# Side chains at the interface of a minibinder and K1X39_14745

The target was nucleoid-associated protein K1X39_14745, from Chloroflexota.

Target sequence: MAKGRRTDFVPRASAPAGGMGINSNTLQRIQQMQDDMKRTQEELEHEIINVTAAGGAITIAVSGQQRIQSIKLDPALVDPNDIGMLEDTLVAAVNEAIVASQAHSAKRLEAVTGGVNIPGFM

Starting minibinder sequence: MSARLEIFLLLFHFLMAMPTAPEEEKESMLRDRKRQVYEIAEEHGFDSKDAADFALLFLESIYENN

Predicted complex (target, then binder):
């Protein structure tokens, strides 16, 4: 590499250090971010969001990892002569729970990125 | 959704998926995620290729460790 002179015609060869994160600071930041992500993944599994739907007649507990923990129904929703209505209502409520879980995890992960140094985004 | 959050979620999902991915799928999964980094950069008008380069290094680190 020519010292004290930059030239576009003789670029430094793509050394392993330049191509694979051989920079120890960058590697440490990558490893720290991976550890933070794994920790966040574990925490989200245990973070519960309660979603109410159908005017409060349905309550769904869902984890930050979109795992449904419980569904509570007001018995008044159960009409043996119209199971199709109950099914449609549950589909809507579950989709609302999924959306709430996704919003929660996005917020949680956004907070983690605020603590993680990504070049160009700081 | 910000470019930072999109990239973070991409890296997060890749980290979660790689440990259990079939070996024959791992290289194509890496290639697909790299393409998505470039798509996010294009869509958001990346201010710095350093962010894209960091994300690519991150993806390769996950790939090499799984």
């Amino acid at each position: 590499m020519a010292k004290g002179r930059r030239t576009d015609f003789v670029p430094r060869a793509s050394a392993p250090a330049g191509g694979m994160g051989i920079n120890s600071n960058t590697l440490q930041r990558i490893q720290q971010m991976q550890d933070d992500m794994k920790r966040t993944q574990e925490e989200l599994e245990h973070e519960i969001i309660n979603v109410t739907a159908a005017g409060g007649a349905i309550t769904i507990a869902v984890s930050g990892q979109q795992r449904i923990q419980s569904i509570k129904l007001d018995p008044a929703l159960v009409d043996p002569n119209d199971i199709g209505m109950l099914e449609d209502t549950l589909v809507a409520a579950v989709n609302e729970a999924i959306v709430a879980s996704q919003a929660h995890s996005a917020k949680r992960l956004e907070a983690v990125t605020g603590g993680v140094n990504i070049p160009g985004f700081m | 959704m910000s470019a930072r959050l999109e990239i973070f979620l991409l890296l997060f999902h890749f980290l979660m998926a790689m440990p259990t991915a079939p070996e024959e799928e791992k290289e194509s999964m890496l290639r697909d995620r790299k393409r998505q980094v470039y798509e996010i950069a294009e869509e958001h008008g990346f201010d710095s290729k350093d962010a894209a380069d960091f994300a690519l290094l991150f993806l390769e680190s996950i790939y090499e460790n799984n």

All structures and binding effects described here were computed, and would need experiments to confirm them.

## The binder's first and third helices

The first variant combined the binder mutations R4V, L5Y and F58L. R4 had rested against target F121, L5 against target E110, and F58 against target I30, M33, Q34 and M37. Predicted affinity decreased sharply, and no reliable complex emerged. Lost packing on either helix could have been responsible. The starting design remained the parent sequence, meaning the best so far and the basis for the next variant.

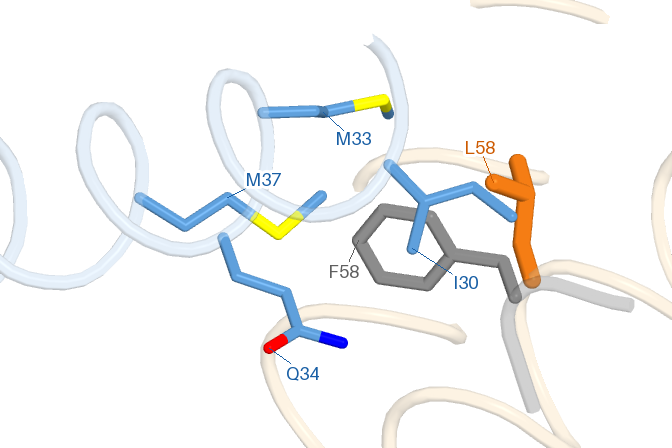
F58L overlaid on the parent's pose near target I30, M33, Q34 and M37, with the old side chain gray, the new one orange and target residues blue. Here and below, any dashes link polar atoms that lie close in one sampled model; the text follows the consensus of the predictions, so the two can differ.

E60N removed the charge from a third-helix glutamate that had no consistent target contact. It was predicted to impair binding, and the binder's placement became uncertain. The contacts did not explain why.

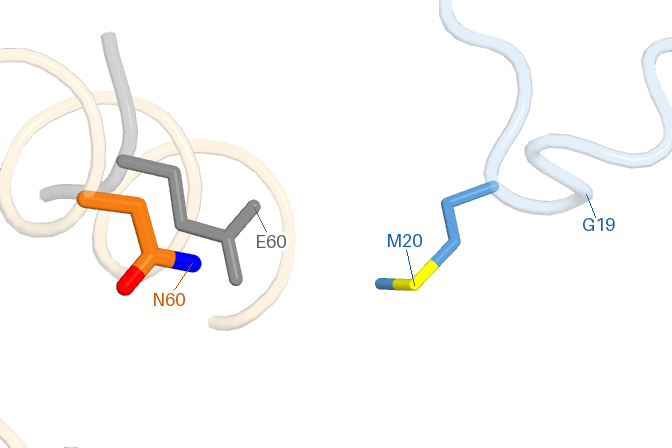
E60N beside target G19 and M20.

Next came R4W, F8H and F58I. Alongside the contacts of R4 and F58, binder F8 had covered a largely hydrophobic patch of target M33, M37, L109, V112 and T113. Predicted affinity decreased greatly, with no dependable pose. A polar histidine may have suited that patch poorly, though its effect could not be separated from the others.

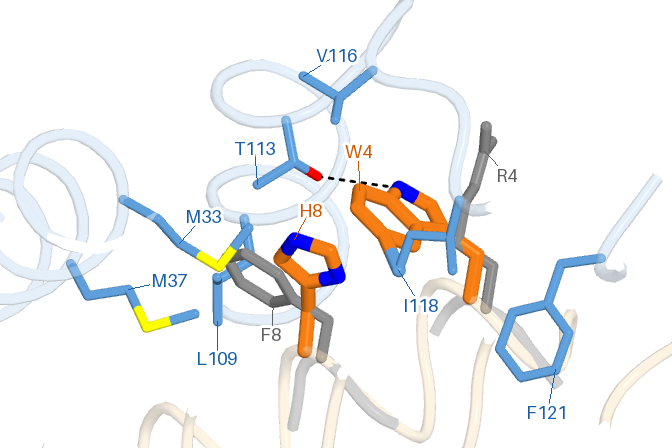
F8H and R4W with target M33, M37, L109, T113 and F121.

L15V, F54I and L57F altered both helices. L15 had lain against target Q34, M37 and K38, and F54 against target T26, I30, M33, I118 and P119, while L57 grazed target M20, T26 and I30. The combination was predicted to impair binding severely and gave no trustworthy structure. It may have left gaps at two positions and crowded the third.

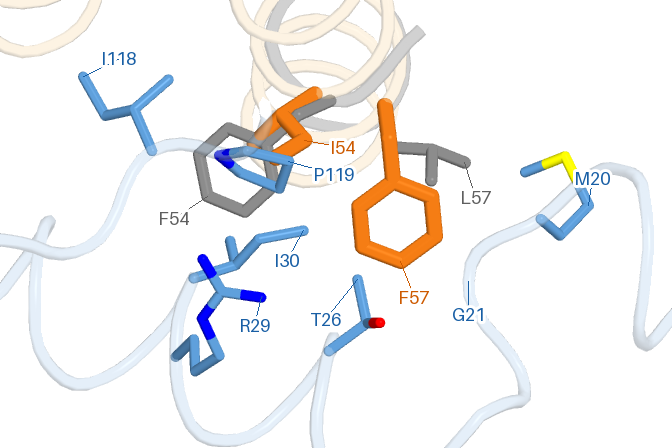
F54I and L57F overlaid on the parent's pose near target M20, T26, I30, I118 and P119.

L57W changed only that lightly engaged leucine. A large decrease in predicted affinity followed, and the binder could not be placed reliably. Light contact did not necessarily mean spare room: the site may have been too tight for an aromatic ring, which would also fit the variant containing L57F.

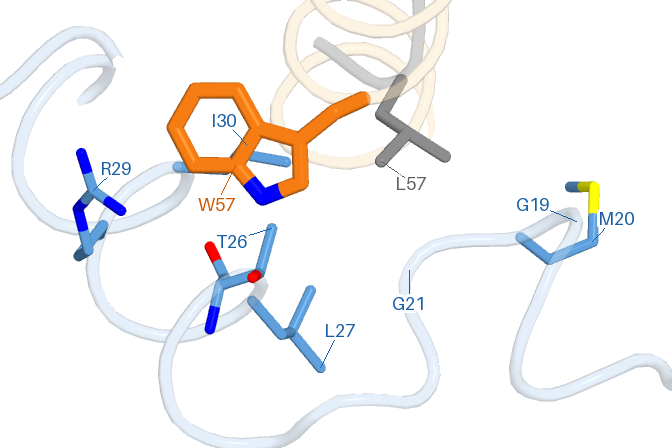
L57W overlaid on the parent's pose near target M20, T26 and I30.

## Around target M33, Q34 and M37

I62V trimmed one carbon from a third-helix residue that just reached target Q34. Predicted affinity increased. V62 brushed Q34 just as lightly, so the contacts offered no explanation. I62V became part of the parent sequence.

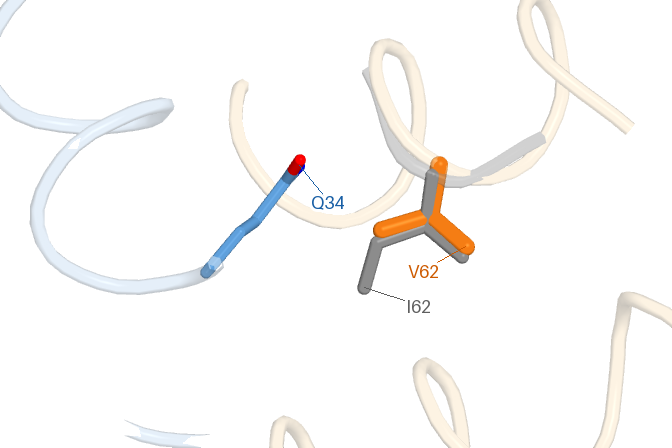
I62V beside target Q34, with the previous binder overlaid on the new pose.

R31G, F58A and E64P changed the ring lying on target I30, M33, Q34 and M37, plus two binder residues without persistent target contacts. This variant was predicted to impair binding greatly, and its bound arrangement was unresolved. Alanine offers little packing surface, and glycine and proline tend to destabilize helices, so both interface and fold may have suffered.

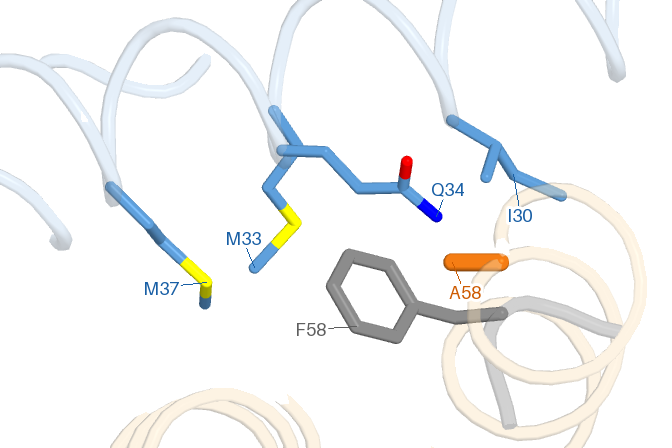
F58A overlaid on the parent's pose near target I30, M33, Q34 and M37.

F8W, L11R and F54L all surrounded target M33. Binder F8 occupied its hydrophobic patch, L11 skimmed target M33 and M37, and F54 now met target R29, I30, M33 and I118. Predicted affinity decreased steeply, leaving no credible pose. Extra bulk at 8, a partly buried charge at 11 and a missing ring at 54 were all plausible causes.

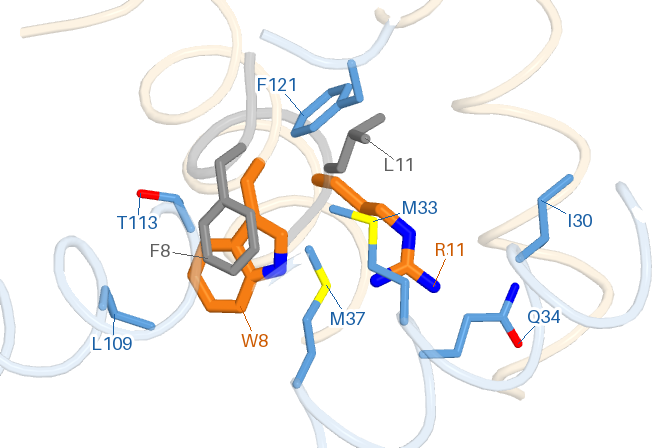
F8W and L11R overlaid on the parent's pose near target M33, M37, L109 and T113.

Another variant carried L15E, K34Q and Y63G. Binder L15 had contacted target Q34, M37 and K38, binder K34 sat near the similarly charged target R6, and binder Y63 had no regular target partner. Together they were predicted to impair binding badly, and no clear complex formed in the model. Any relief of charge repulsion was perhaps outweighed by losing leucine's packing or putting glycine in a helix.

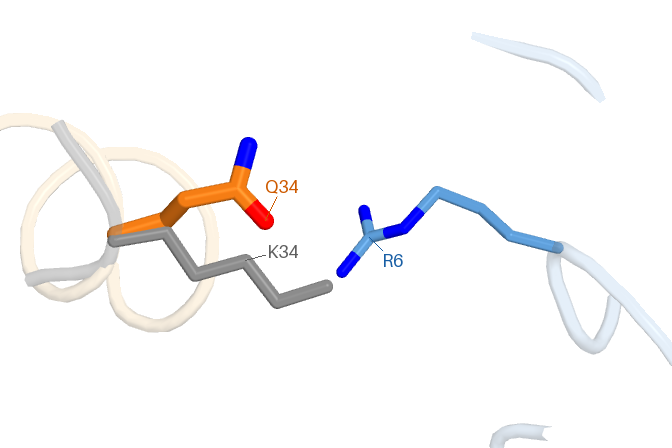
K34Q overlaid on the parent's pose near target R6.

F8I put a smaller, branched hydrocarbon in place of the ring touching target M33, M37, L109, V112 and T113. It was predicted to improve binding. The pose shifted, and I8 contacted only target L109 and T113. A compact hydrophobic residue may have let the helix settle better, which the histidine and tryptophan of earlier combinations might not have allowed. F8I joined I62V in the parent sequence.

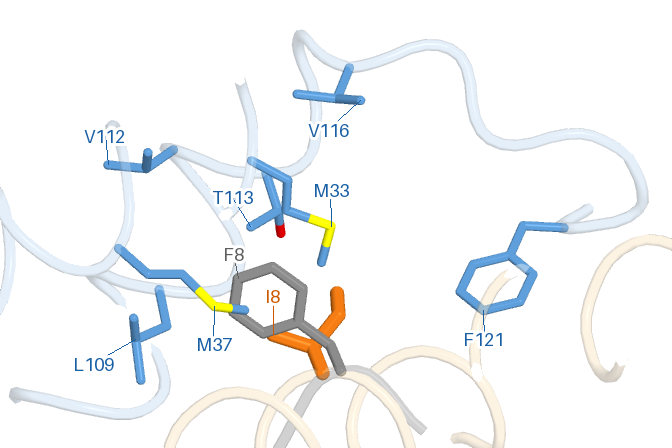
F8I with target M33, M37, L109, V112 and T113.

I7M, L11R and F58Q followed. I7 had leaned on target F121, L11 still skimmed target M33 and M37, and F58 still covered target I30, M33, Q34 and M37. There was a large decrease in predicted affinity, with no pose firm enough to interpret. Charged and polar groups beside the target's methionines may have been costly, since burying them strips away their water.

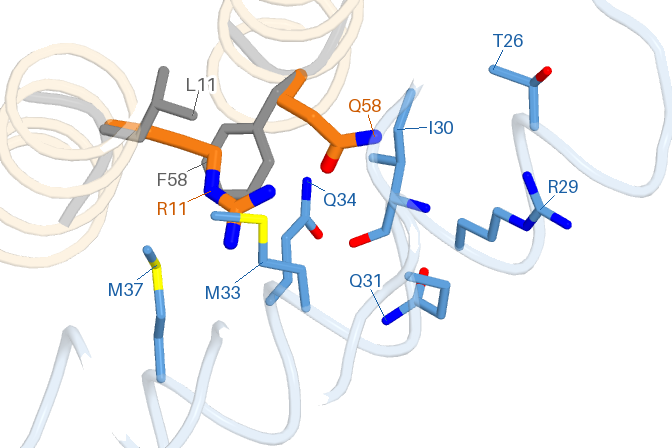
F58Q and L11R overlaid on the parent's pose near target I30, M33, Q34 and M37.

## The target's N-terminal segment and helical face

E60D shortened a binder glutamate that by now made glancing contact with target F9. Predicted affinity was essentially unchanged, and the parent sequence was kept. D60 had no lasting target contact. Taken with E60N in an earlier parent, this suggested that negative charge mattered more here than length.

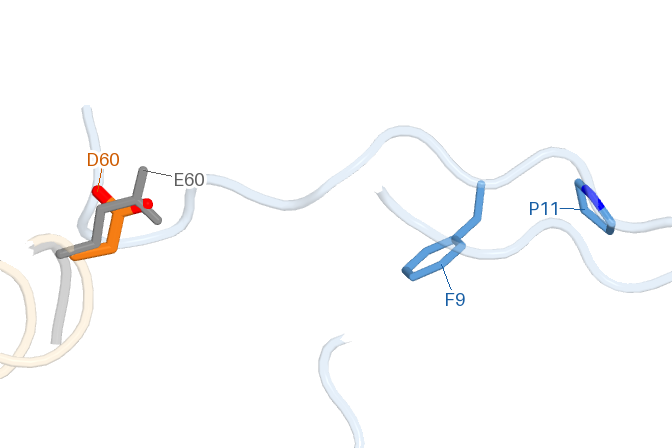
E60D near target F9 and P11.

F12Q, E23L and F58I were made together. Binder F12 had pressed against target M37, Q41 and L109, E23 had no stable target contact, and F58 held its usual site. The set was predicted to impair binding strongly and yielded no convincing pose. Losing either ring could have contributed, although F58 had been replaced in several other variants with similar results.

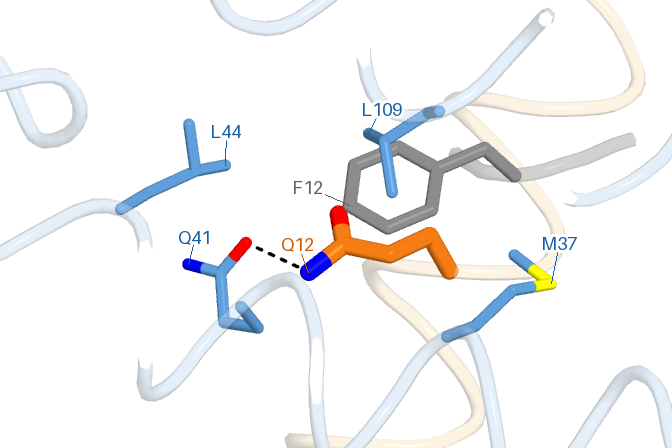
F12Q with target M37, Q41, L44 and L109.

L11Y alone enlarged the leucine at the edge of target M33 and M37. Predicted affinity decreased markedly, and the binding geometry became uncertain. Together with the L11R combinations, this pointed to a confined, nonpolar space unsuited to longer or more polar side chains.

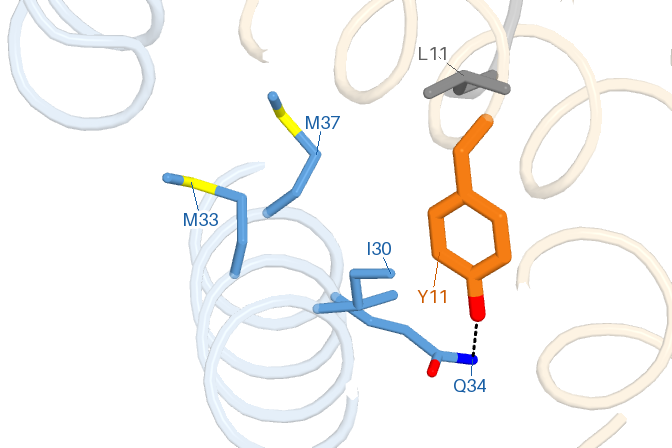
L11Y with target I30, M33, Q34 and M37.

E64K reversed the charge of a binder glutamate that, in the current parent, lay against target R6 and formed a salt bridge with it. Predicted affinity stayed about the same. K64 made no sustained target contact, suggesting that the bridge had contributed little. The mutation was not carried forward.

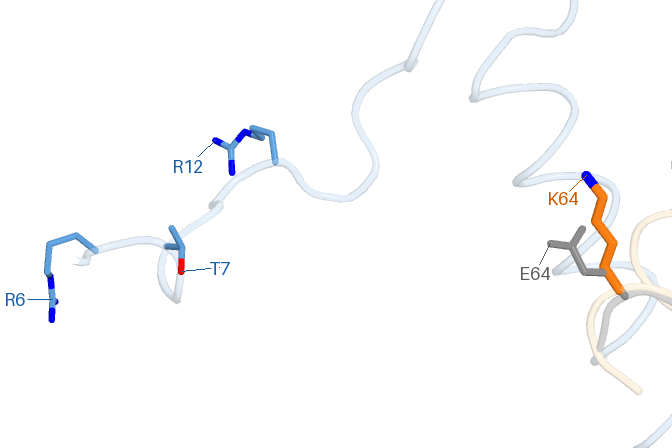
E64K near target R6, T7 and R12.

E64N replaced the same partner of target R6 with a neutral amide. Binding was predicted to be much as before, and the parent sequence again stood. N64 also lost the contact, consistent with an exposed salt bridge whose partners were about as well served by water.

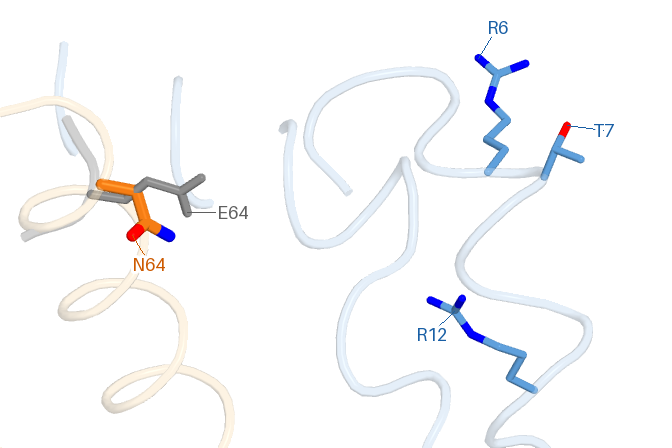
E64N near target R6, T7 and R12.

## Around target Q41 and M20

F12H, A52I and D53E changed the ring on target M37, Q41 and L109, along with two third-helix residues lacking consistent target contacts. Predicted affinity increased, and all three mutations were kept. H12 retained packing against target M37 and L109 while hydrogen bonding to Q41. E53 reached target M20, whereas I52 had no regular target partner. Elsewhere, binder R4 gained a hydrogen bond to the backbone of target F121 and lost one to the backbone of target T113.

Histidine may have suited this partly polar site because it offered both a flat ring and a hydrogen-bonding group, while the earlier glutamine lacked the ring. No variant isolated any of the three mutations, however, so the gain belonged to the set.

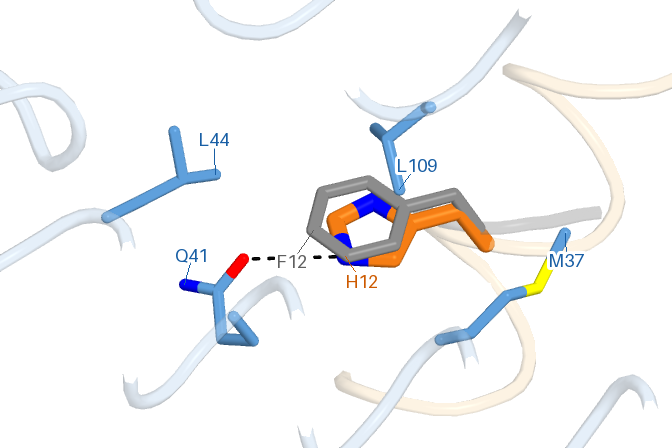
F12H with target M37, Q41, L44 and L109.

## The whole interface

The best design carried F8I, F12H, A52I, D53E and I62V. Its predicted affinity was far higher than that of the starting design, and its interface was modelled with confidence.

Final sequence: MSARLEIILLLHHFLMAMPTAPEEEKESMLRDRKRQVYEIAEEHGFDSKDAIEFALLFLESVYENN

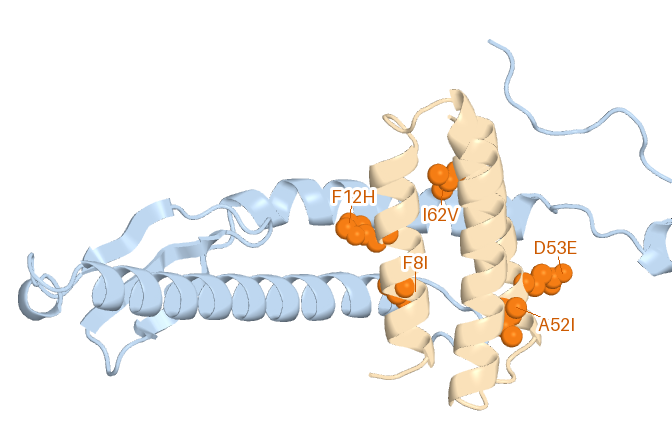
The final complex, with the target pale blue, the binder pale orange and side chains that differ from the start as orange spheres.

The predictions favored two binder helices presenting a mostly hydrophobic face. On the first, position 8 did better with compact isoleucine than with phenylalanine, meeting target L109 and T113. Position 12 accommodated a ring that could hydrogen bond to target Q41, and binder L15 covered target Q34, M37 and K38. Binder L5, I7, L9 and M16 extended the nonpolar face, while R4 formed a salt bridge with target E110 and hydrogen bonds with the target's T113 side chain and F121 backbone.

On the third helix, the favored designs kept phenylalanines at 54 and 58 over target I30 and M33, although neither was ever replaced alone. Around them, binder S61 hydrogen bonded to target Q34, E53 lay against target M20, and valine was preferred to isoleucine at 62. An acidic residue was favored at 60, while the charge at 64 mattered little.

The predictions argued against swapping the binder's leucines at 11 and 57 for large aromatics. Less directly, they disfavored combinations that put charges into the hydrophobic face, removed the ring at 54 or 58, or introduced glycine or proline into the helices.